Shaping a nanobody against a helix-turn-helix protein

The starting design is a nanobody that sits against the helices of a phBC6A51 family helix-turn-helix protein from Bacillaceae. The structures and effects described here come from a structural model, so they are plausible predictions that nobody has measured.

The target sequence: MAEITLSELKARLSADQLRAAELLVANDYAGKAKKSYQEISDELGMSVRTLYNWRQEPDFIRYCAWISETKLDAF

The starting nanobody: QVQLVESGGGLVQAGGSLRLSCAASGSISDFLIVGWYRQAPGKQRELVAVIVSGSRTNYADSVEGRSTISSDNAKNTVYLQLSSLKPEDTAVYYCNAIVFLRLVDDDKFNYWGQGTQVTVSS

Predicted structure:
């Protein structure tokens, strides 16, 4: 299966999904200052159910993994 | 392309303080995560401190209470203030920045500086 580029993957996702993925992955770095999914969904102006649903979508998962692959020893 | 330049390292006596700087060629408001890492000879690189979205901070246990990470948007610079320095803090310190992926159209969104040496003498 052909490898997708970051640009192609971003084109498959909404602006809100891109923002959500970045906030969710970055939250894992925040330690004691971590926000709950409810707090993140409130910041994004959407329901927490929407975030949970997106966490199951293949392209969203792939985008989160892309961000996570660049982390070094944060967890 | 983002370039990160660390400065502020040097030789300092135990109990002293240093402020490390990570100056960015672009706007630091574009950074999702900025982290300071360090690597001592013969050891694995370890995370020291991070600042998430310019606000939330987290610290390794080894420097908690002795370090502060902060940012200055006007100067496009992230700082690591180290105090009560110990010989064990001797290492090369590296700045790492991750740009919001939505702001880039390629796979270059994770940047490293070249490092600045911190040496703490007893």
């Amino acid at each position: 299966m052909a490898e997708i580029t970051l640009s192609e993957l971003k084109a498959r996702l909404s602006a809100d999904q891109l923002r959500a993925a970045e906030l969710l992955v970055a939250n894992d770095y925040a330690g004691k200052a971590k926000k709950s999914y409810q707090e993140i969904s409130d910041e994004l102006g959407m329901s927490v159910r929407t975030l949970y649903n997106w966490r199951q979508e293949p392209d969203f998962i792939r985008y989160c993994a892309w961000i996570s692959e660049t982390k070094l020893d944060a967890f | 392309q983002v370039q990160l330049v660390e400065s502020g390292g040097g030789l300092v006596q135990a109990g002293g303080s240093l402020r490390l700087s990570c100056a960015a060629s672009g706007s630091i408001s574009d950074f999702l995560i900025v982290g300071w890492y360090r690597q001592a000879p013969g050891k694995q690189r370890e995370l020291v401190a991070v600042i998430v979205s310019g606000s939330r901070t987290n610290y390794a246990d080894s420097v908690e209470g002795r370090s502060t990470i902060s940012s200055d948007n006007a100067k496009n610079t992230v700082y690591l203030q180290l105090s009560s320095l110990k010989p064990e803090d001797t290492a090369v310190y590296y700045c790492n920045a991750i740009v919001f992926l939505r702001l880039v159209d390629d796979d270059k969104f994770n940047y490293w500086g070249q490092g600045t040496q911190v040496t703490v003498s007893s």

Numbering runs sequentially along each chain, with no antibody scheme. The nanobody's CDR1 lies against target Glu22, Ala26 and Tyr29, while CDR2 covers the stretch from Ala26 to Lys35. CDR3 reaches target Lys10 and Glu22 and the helix bearing Tyr63, Trp66, Ile67 and Thr70. Each mutant is built from, and compared with, the best design so far, called the template. Substitutions are always in the nanobody.

We begin with arginine 56 to lysine and phenylalanine 109 to histidine. Arg56, in CDR2, hydrogen bonds to target Asn27 and the Ala33 backbone, and lies along Ala30 and the like-charged Lys35. Phe109, in CDR3, rests against target Leu6, Trp66 and Thr70. Computed binding goes down sharply, and the model cannot place the mutant reliably. Lysine has fewer hydrogen-bond donors than arginine and histidine is more polar than phenylalanine, so either could be responsible.

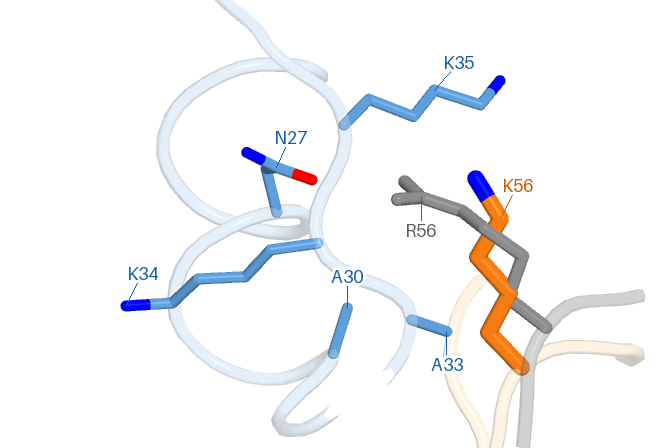
Arginine 56 to lysine near target Asn27, Ala33 and Lys35, with the old side chain gray, the new one orange and target residues blue. Each close-up shows one of several predicted models, with close polar atoms joined by dashes; some don't hold up in repeat predictions, and the text doesn't count them.

Next come valine 52 to methionine and valine 104 to glutamate. Val52, in CDR2, touches target Ala26 and Tyr29, and Val104, in CDR3, bonds through its backbone to target Lys10. The predicted loss is large, with no trustworthy pose. Methionine may be too long for its site, and any attraction between glutamate and Lys10 is not enough to rescue the pair.

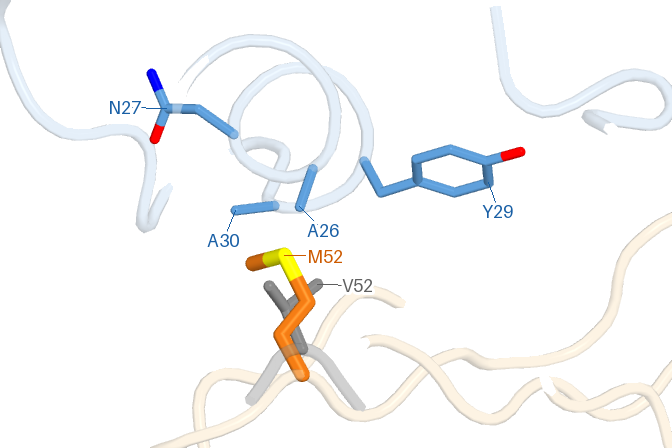
Valine 52 to methionine, overlaid on the template's pose beside target Ala26, Tyr29 and Ala30.

Isoleucine 98 to phenylalanine changes a CDR3 residue that only grazes target Thr70. This mutant scores below the template, and its placement is uncertain. A light contact need not mean spare room, and the rigid ring may crowd the neighboring target helix.

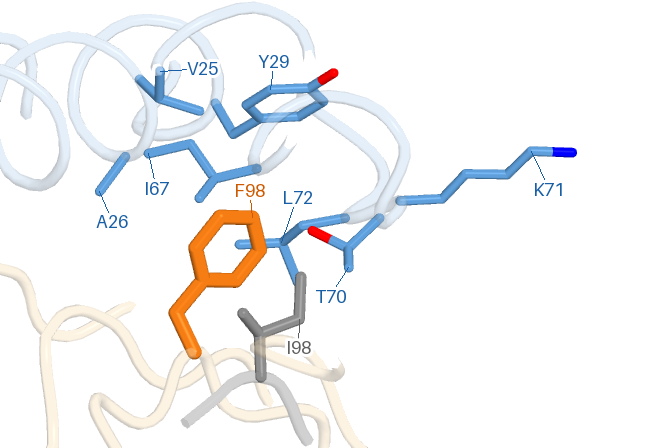
Isoleucine 98 to phenylalanine among target Tyr29, Ile67, Thr70 and Lys71.

Also in CDR3, phenylalanine 100 to tyrosine is paired with valine 104 to proline. Phe100 leans on target Glu22, and Val104 makes the backbone bond to Lys10. The calculation disfavors the pair and settles on no clear pose. Proline restricts the backbone and might disturb that bond, though the added hydroxyl at 100 could also matter.

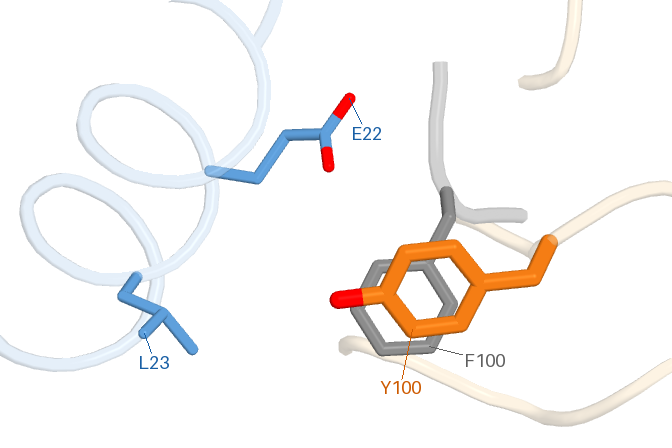
Phenylalanine 100 to tyrosine next to target Glu22 and Leu23.

Arginine 56 to serine and asparagine 58 to serine shorten two CDR2 side chains. Arg56 bonds to target Asn27 and Ala33, while Asn58 bonds to the target's Tyr29 backbone and touches Ala30. The mutant is expected to be a weaker binder, with no dependable pose. Serine can hydrogen bond, but probably cannot reach the same partners.

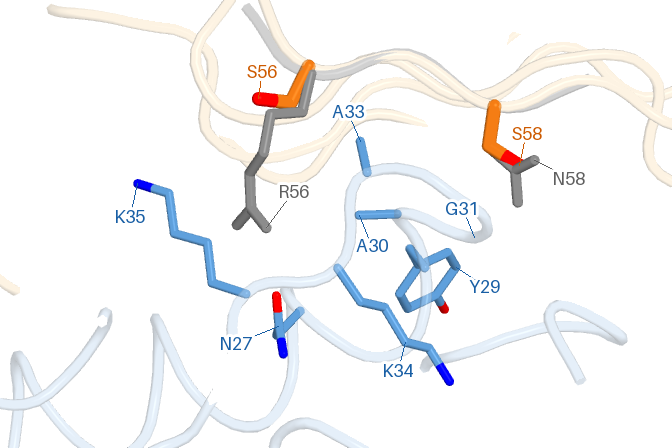
Serine substitutions at 56 and 58, overlaid on the template's pose near target Asn27, Tyr29, Ala30 and Ala33.

Now take isoleucine 98 to threonine with leucine 101 to phenylalanine. Ile98 has its faint contact with target Thr70. Leu101, in CDR3, touches target Leu6, Tyr63 and Ile67, and its backbone bonds to Lys10 and Glu22. Computed binding goes up, and this mutant becomes the template. Thr98 hydrogen bonds to target Lys71, as nanobody Asn96 now does too. Phe101 keeps the backbone bonds and lies against target Glu22, Val25 and Ile67. Elsewhere, Asn58 gains target Gly31 and Phe109 gains Ile67, while nanobody Arg102 loses a backbone bond to Tyr63. A small polar partner for Lys71 plausibly helps, but the credit cannot be divided between the substitutions.

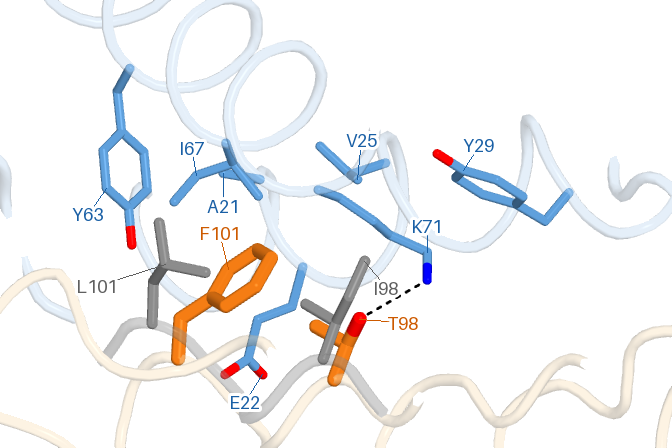
Leucine 101 to phenylalanine and isoleucine 98 to threonine, with target Glu22, Val25, Ile67 and Lys71.

Valine 52 to methionine is then made alone, with Val52 still against target Ala26 and Tyr29. The mutant scores far below the template and has no reliable pose. This substitution is therefore enough for a large predicted loss in this template, suggesting that the site needs a compact side chain.

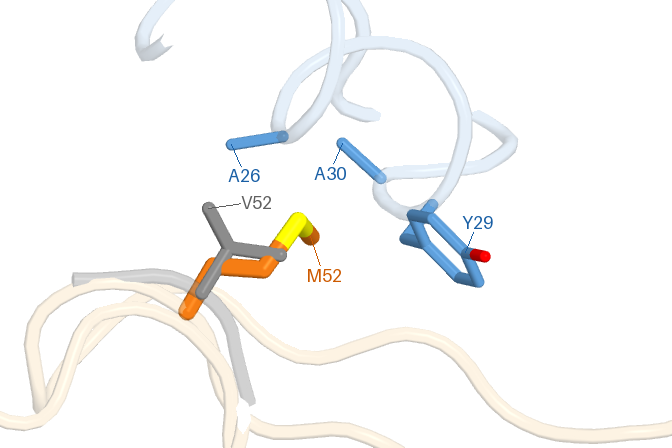
Valine 52 to methionine, superimposed on the template's pose by target Ala26, Tyr29 and Ala30.

Another mutant combines arginine 56 to serine with phenylalanine 101 to leucine, the starting residue. Arg56 still bonds to target Asn27 and Ala33, and Phe101 touches Glu22, Val25 and Ile67. The calculation strongly disfavors it and leaves its position unresolved. Losing arginine's reach is a plausible cause, although Arg56 is never changed alone and losing the ring at 101 may contribute.

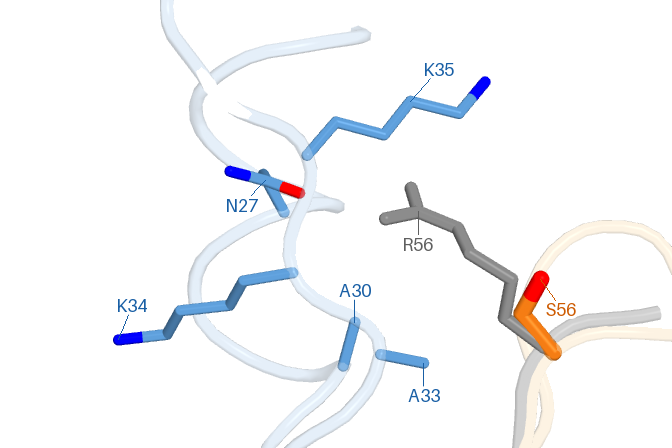
Arginine 56 to serine, overlaid on the template's pose near target Asn27, Ala33 and Lys35.

Phenylalanine 109 to tyrosine adds a hydroxyl to a ring that now rests on target Ile67 and Thr70. The result is a predicted loss. The pose shifts, Tyr109 merely brushes target Leu6, and nanobody Phe101 loses contact with Val25. This largely nonpolar patch seems to suit a plain hydrophobic ring, which would also fit the earlier histidine mutant.

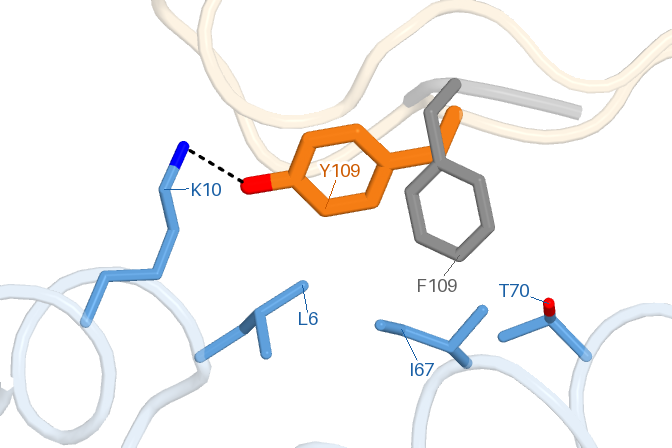
Phenylalanine 109 to tyrosine among target Leu6, Lys10, Ile67 and Thr70.

Phenylalanine 101 to proline comes with asparagine 110 to valine, both in CDR3. Phe101 has its ring contacts and its backbone bonds to target Lys10 and Glu22, and in this template Asn110 touches target Lys71 and Ala74. The mutant scores above the template and replaces it. Pro101 keeps the Lys10 bond and still touches Glu22 and Ile67, but gives up Val25 and the bond to Glu22. Val110 settles against target Thr70. Proline may stiffen the loop in a useful shape, and valine may suit the methyl group of Thr70, but neither is tested separately.

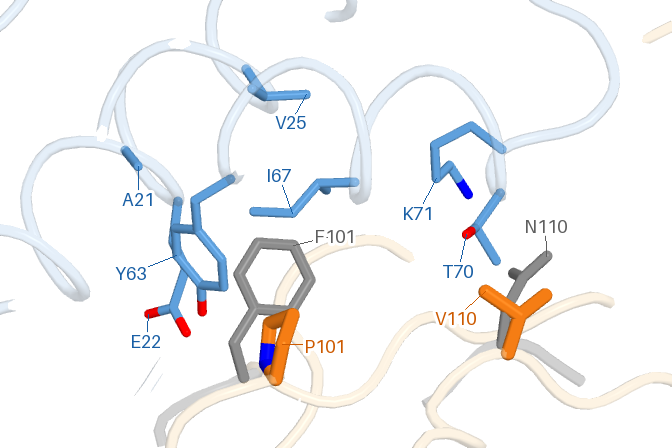
Phenylalanine 101 to proline and asparagine 110 to valine, with target Glu22, Ile67, Thr70 and Lys71.

Consider asparagine 58 to tyrosine with proline 101 to isoleucine. Asn58 bonds to the target's Tyr29 backbone and here touches Ala30 and Phe75, while Pro101 sits against Glu22 and Ile67. Computed binding goes down steeply, and no convincing pose emerges. Tyrosine is probably too large to reproduce asparagine's bond, and isoleucine removes proline's constraint on the loop.

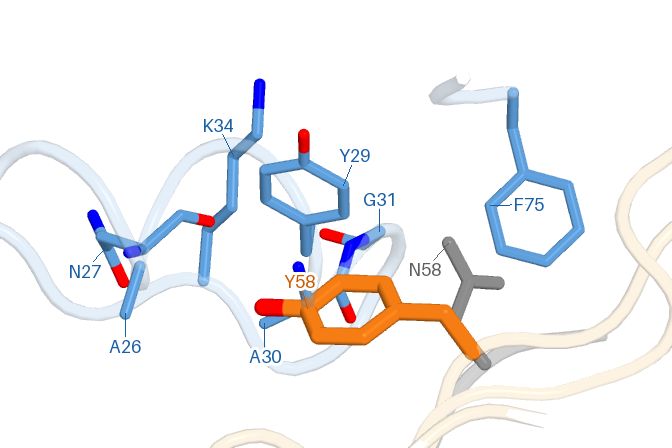
Asparagine 58 to tyrosine, overlaid on the template's pose near target Tyr29, Ala30 and Phe75.

Leucine 32 to tyrosine and phenylalanine 100 to histidine both border target Glu22. Leu32, in CDR1, touches it along with Ala26, and Phe100 lies against it. This is expected to be a much weaker binder, and its placement is unreliable. Both substitutions add polar groups, which may fit poorly where the template uses nonpolar contact, even beside a glutamate.

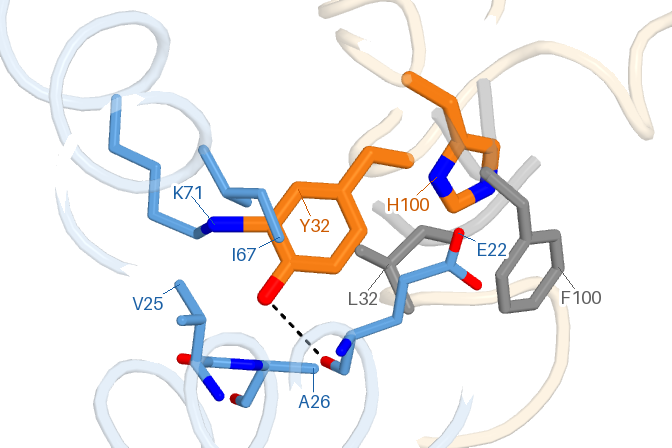
Leucine 32 to tyrosine and phenylalanine 100 to histidine near target Glu22, Val25 and Ala26.

Tyrosine 59 to tryptophan enlarges a CDR2 residue that has only a glancing contact with target Phe75. A large predicted loss follows, with no credible pose. So slight a contact does not explain the result.

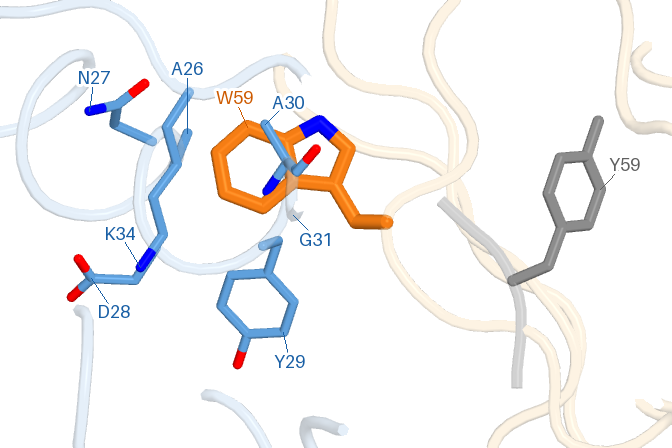
Tyrosine 59 to tryptophan, superimposed on the template's pose near target Asp28, Tyr29 and Ala30.

Valine 50 to proline alters a CDR2 residue lying against target Tyr29 and Phe75. The mutant is heavily disfavored by the calculation, which cannot position it with confidence. Proline lacks a backbone NH and usually disrupts beta strands, so it may distort the strand that supports this loop.

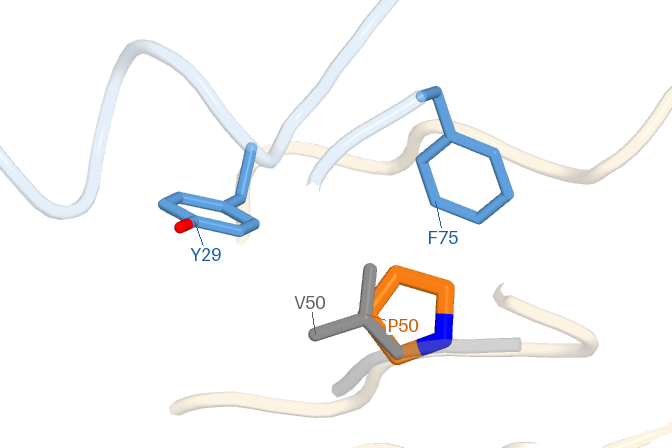
Valine 50 to proline, overlaid on the template's pose beside target Tyr29 and Phe75.

Arginine 102 to serine shortens a CDR3 residue that makes a salt bridge and a backbone bond to target Glu22. Arg102 also touches target Leu18 and Arg19, whose positive charge lies close to its own. There is a predicted gain, and Ser102 is carried forward. Serine keeps the Leu18 contact, bonds to Glu22 through both side chain and backbone, and restores the backbone bond to Tyr63. Nanobody Val110 also gains target Lys71. Relief from repulsion by Arg19, together with these hydrogen bonds, probably outweighs the lost salt bridge.

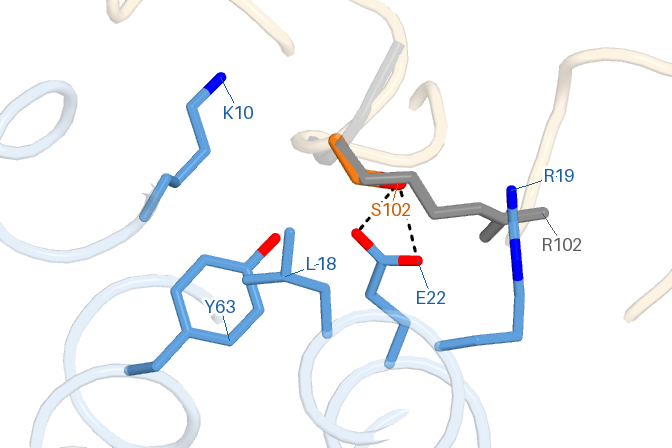
Arginine 102 to serine with target Leu18, Arg19, Glu22 and Tyr63.

Aspartate 107 to asparagine removes a negative charge from a CDR3 residue just within reach of target Leu6. The mutant scores below the template. Asn107 makes fuller contact with Leu6, so the contacts do not account for the loss.

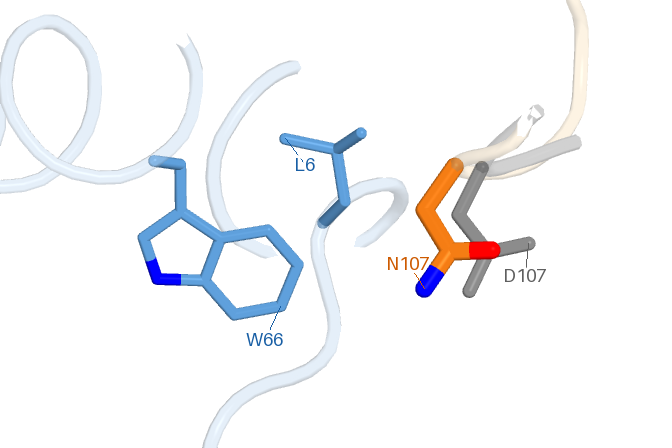
Aspartate 107 to asparagine near target Leu6 and Trp66.

The best design overall is the template carrying Thr98, Pro101, Ser102 and Val110, all in CDR3. It has a confidently modelled interface and is expected to be a much stronger binder than the starting design.

Its sequence: QVQLVESGGGLVQAGGSLRLSCAASGSISDFLIVGWYRQAPGKQRELVAVIVSGSRTNYADSVEGRSTISSDNAKNTVYLQLSSLKPEDTAVYYCNATVFPSLVDDDKFVYWGQGTQVTVSS

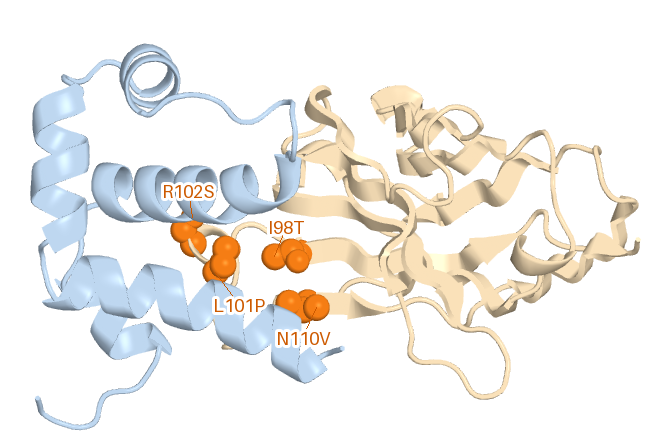
The whole final complex, with the target pale blue, the nanobody pale orange and side chains that differ from the start as orange spheres.

For this target, the predictions favor a CDR3 whose backbone bonds to Lys10 from positions 101 and 104, and to Glu22 and Tyr63 from 102. They favor small, neutral hydrogen-bonding side chains facing the target's charges: serine at 102 for Glu22, and threonine at 98, supported by Asn96, for Lys71. Along the target's Trp66 to Ala74 helix they favor nonpolar residues, with phenylalanine at 109 and, as a pair, proline at 101 and valine at 110.

Around target Glu22, Ala26 and Tyr29, they favor keeping hydrophobic Leu32, Ile33, Val50, Val52 and Phe100, with Arg56 and Asn58 supplying hydrogen bonds to Asn27 and the nearby backbone. They disfavor added bulk at 52, 59 or 98, proline at 50, a polar ring at 109, asparagine in place of Asp107, and a long positive side chain beside target Arg19.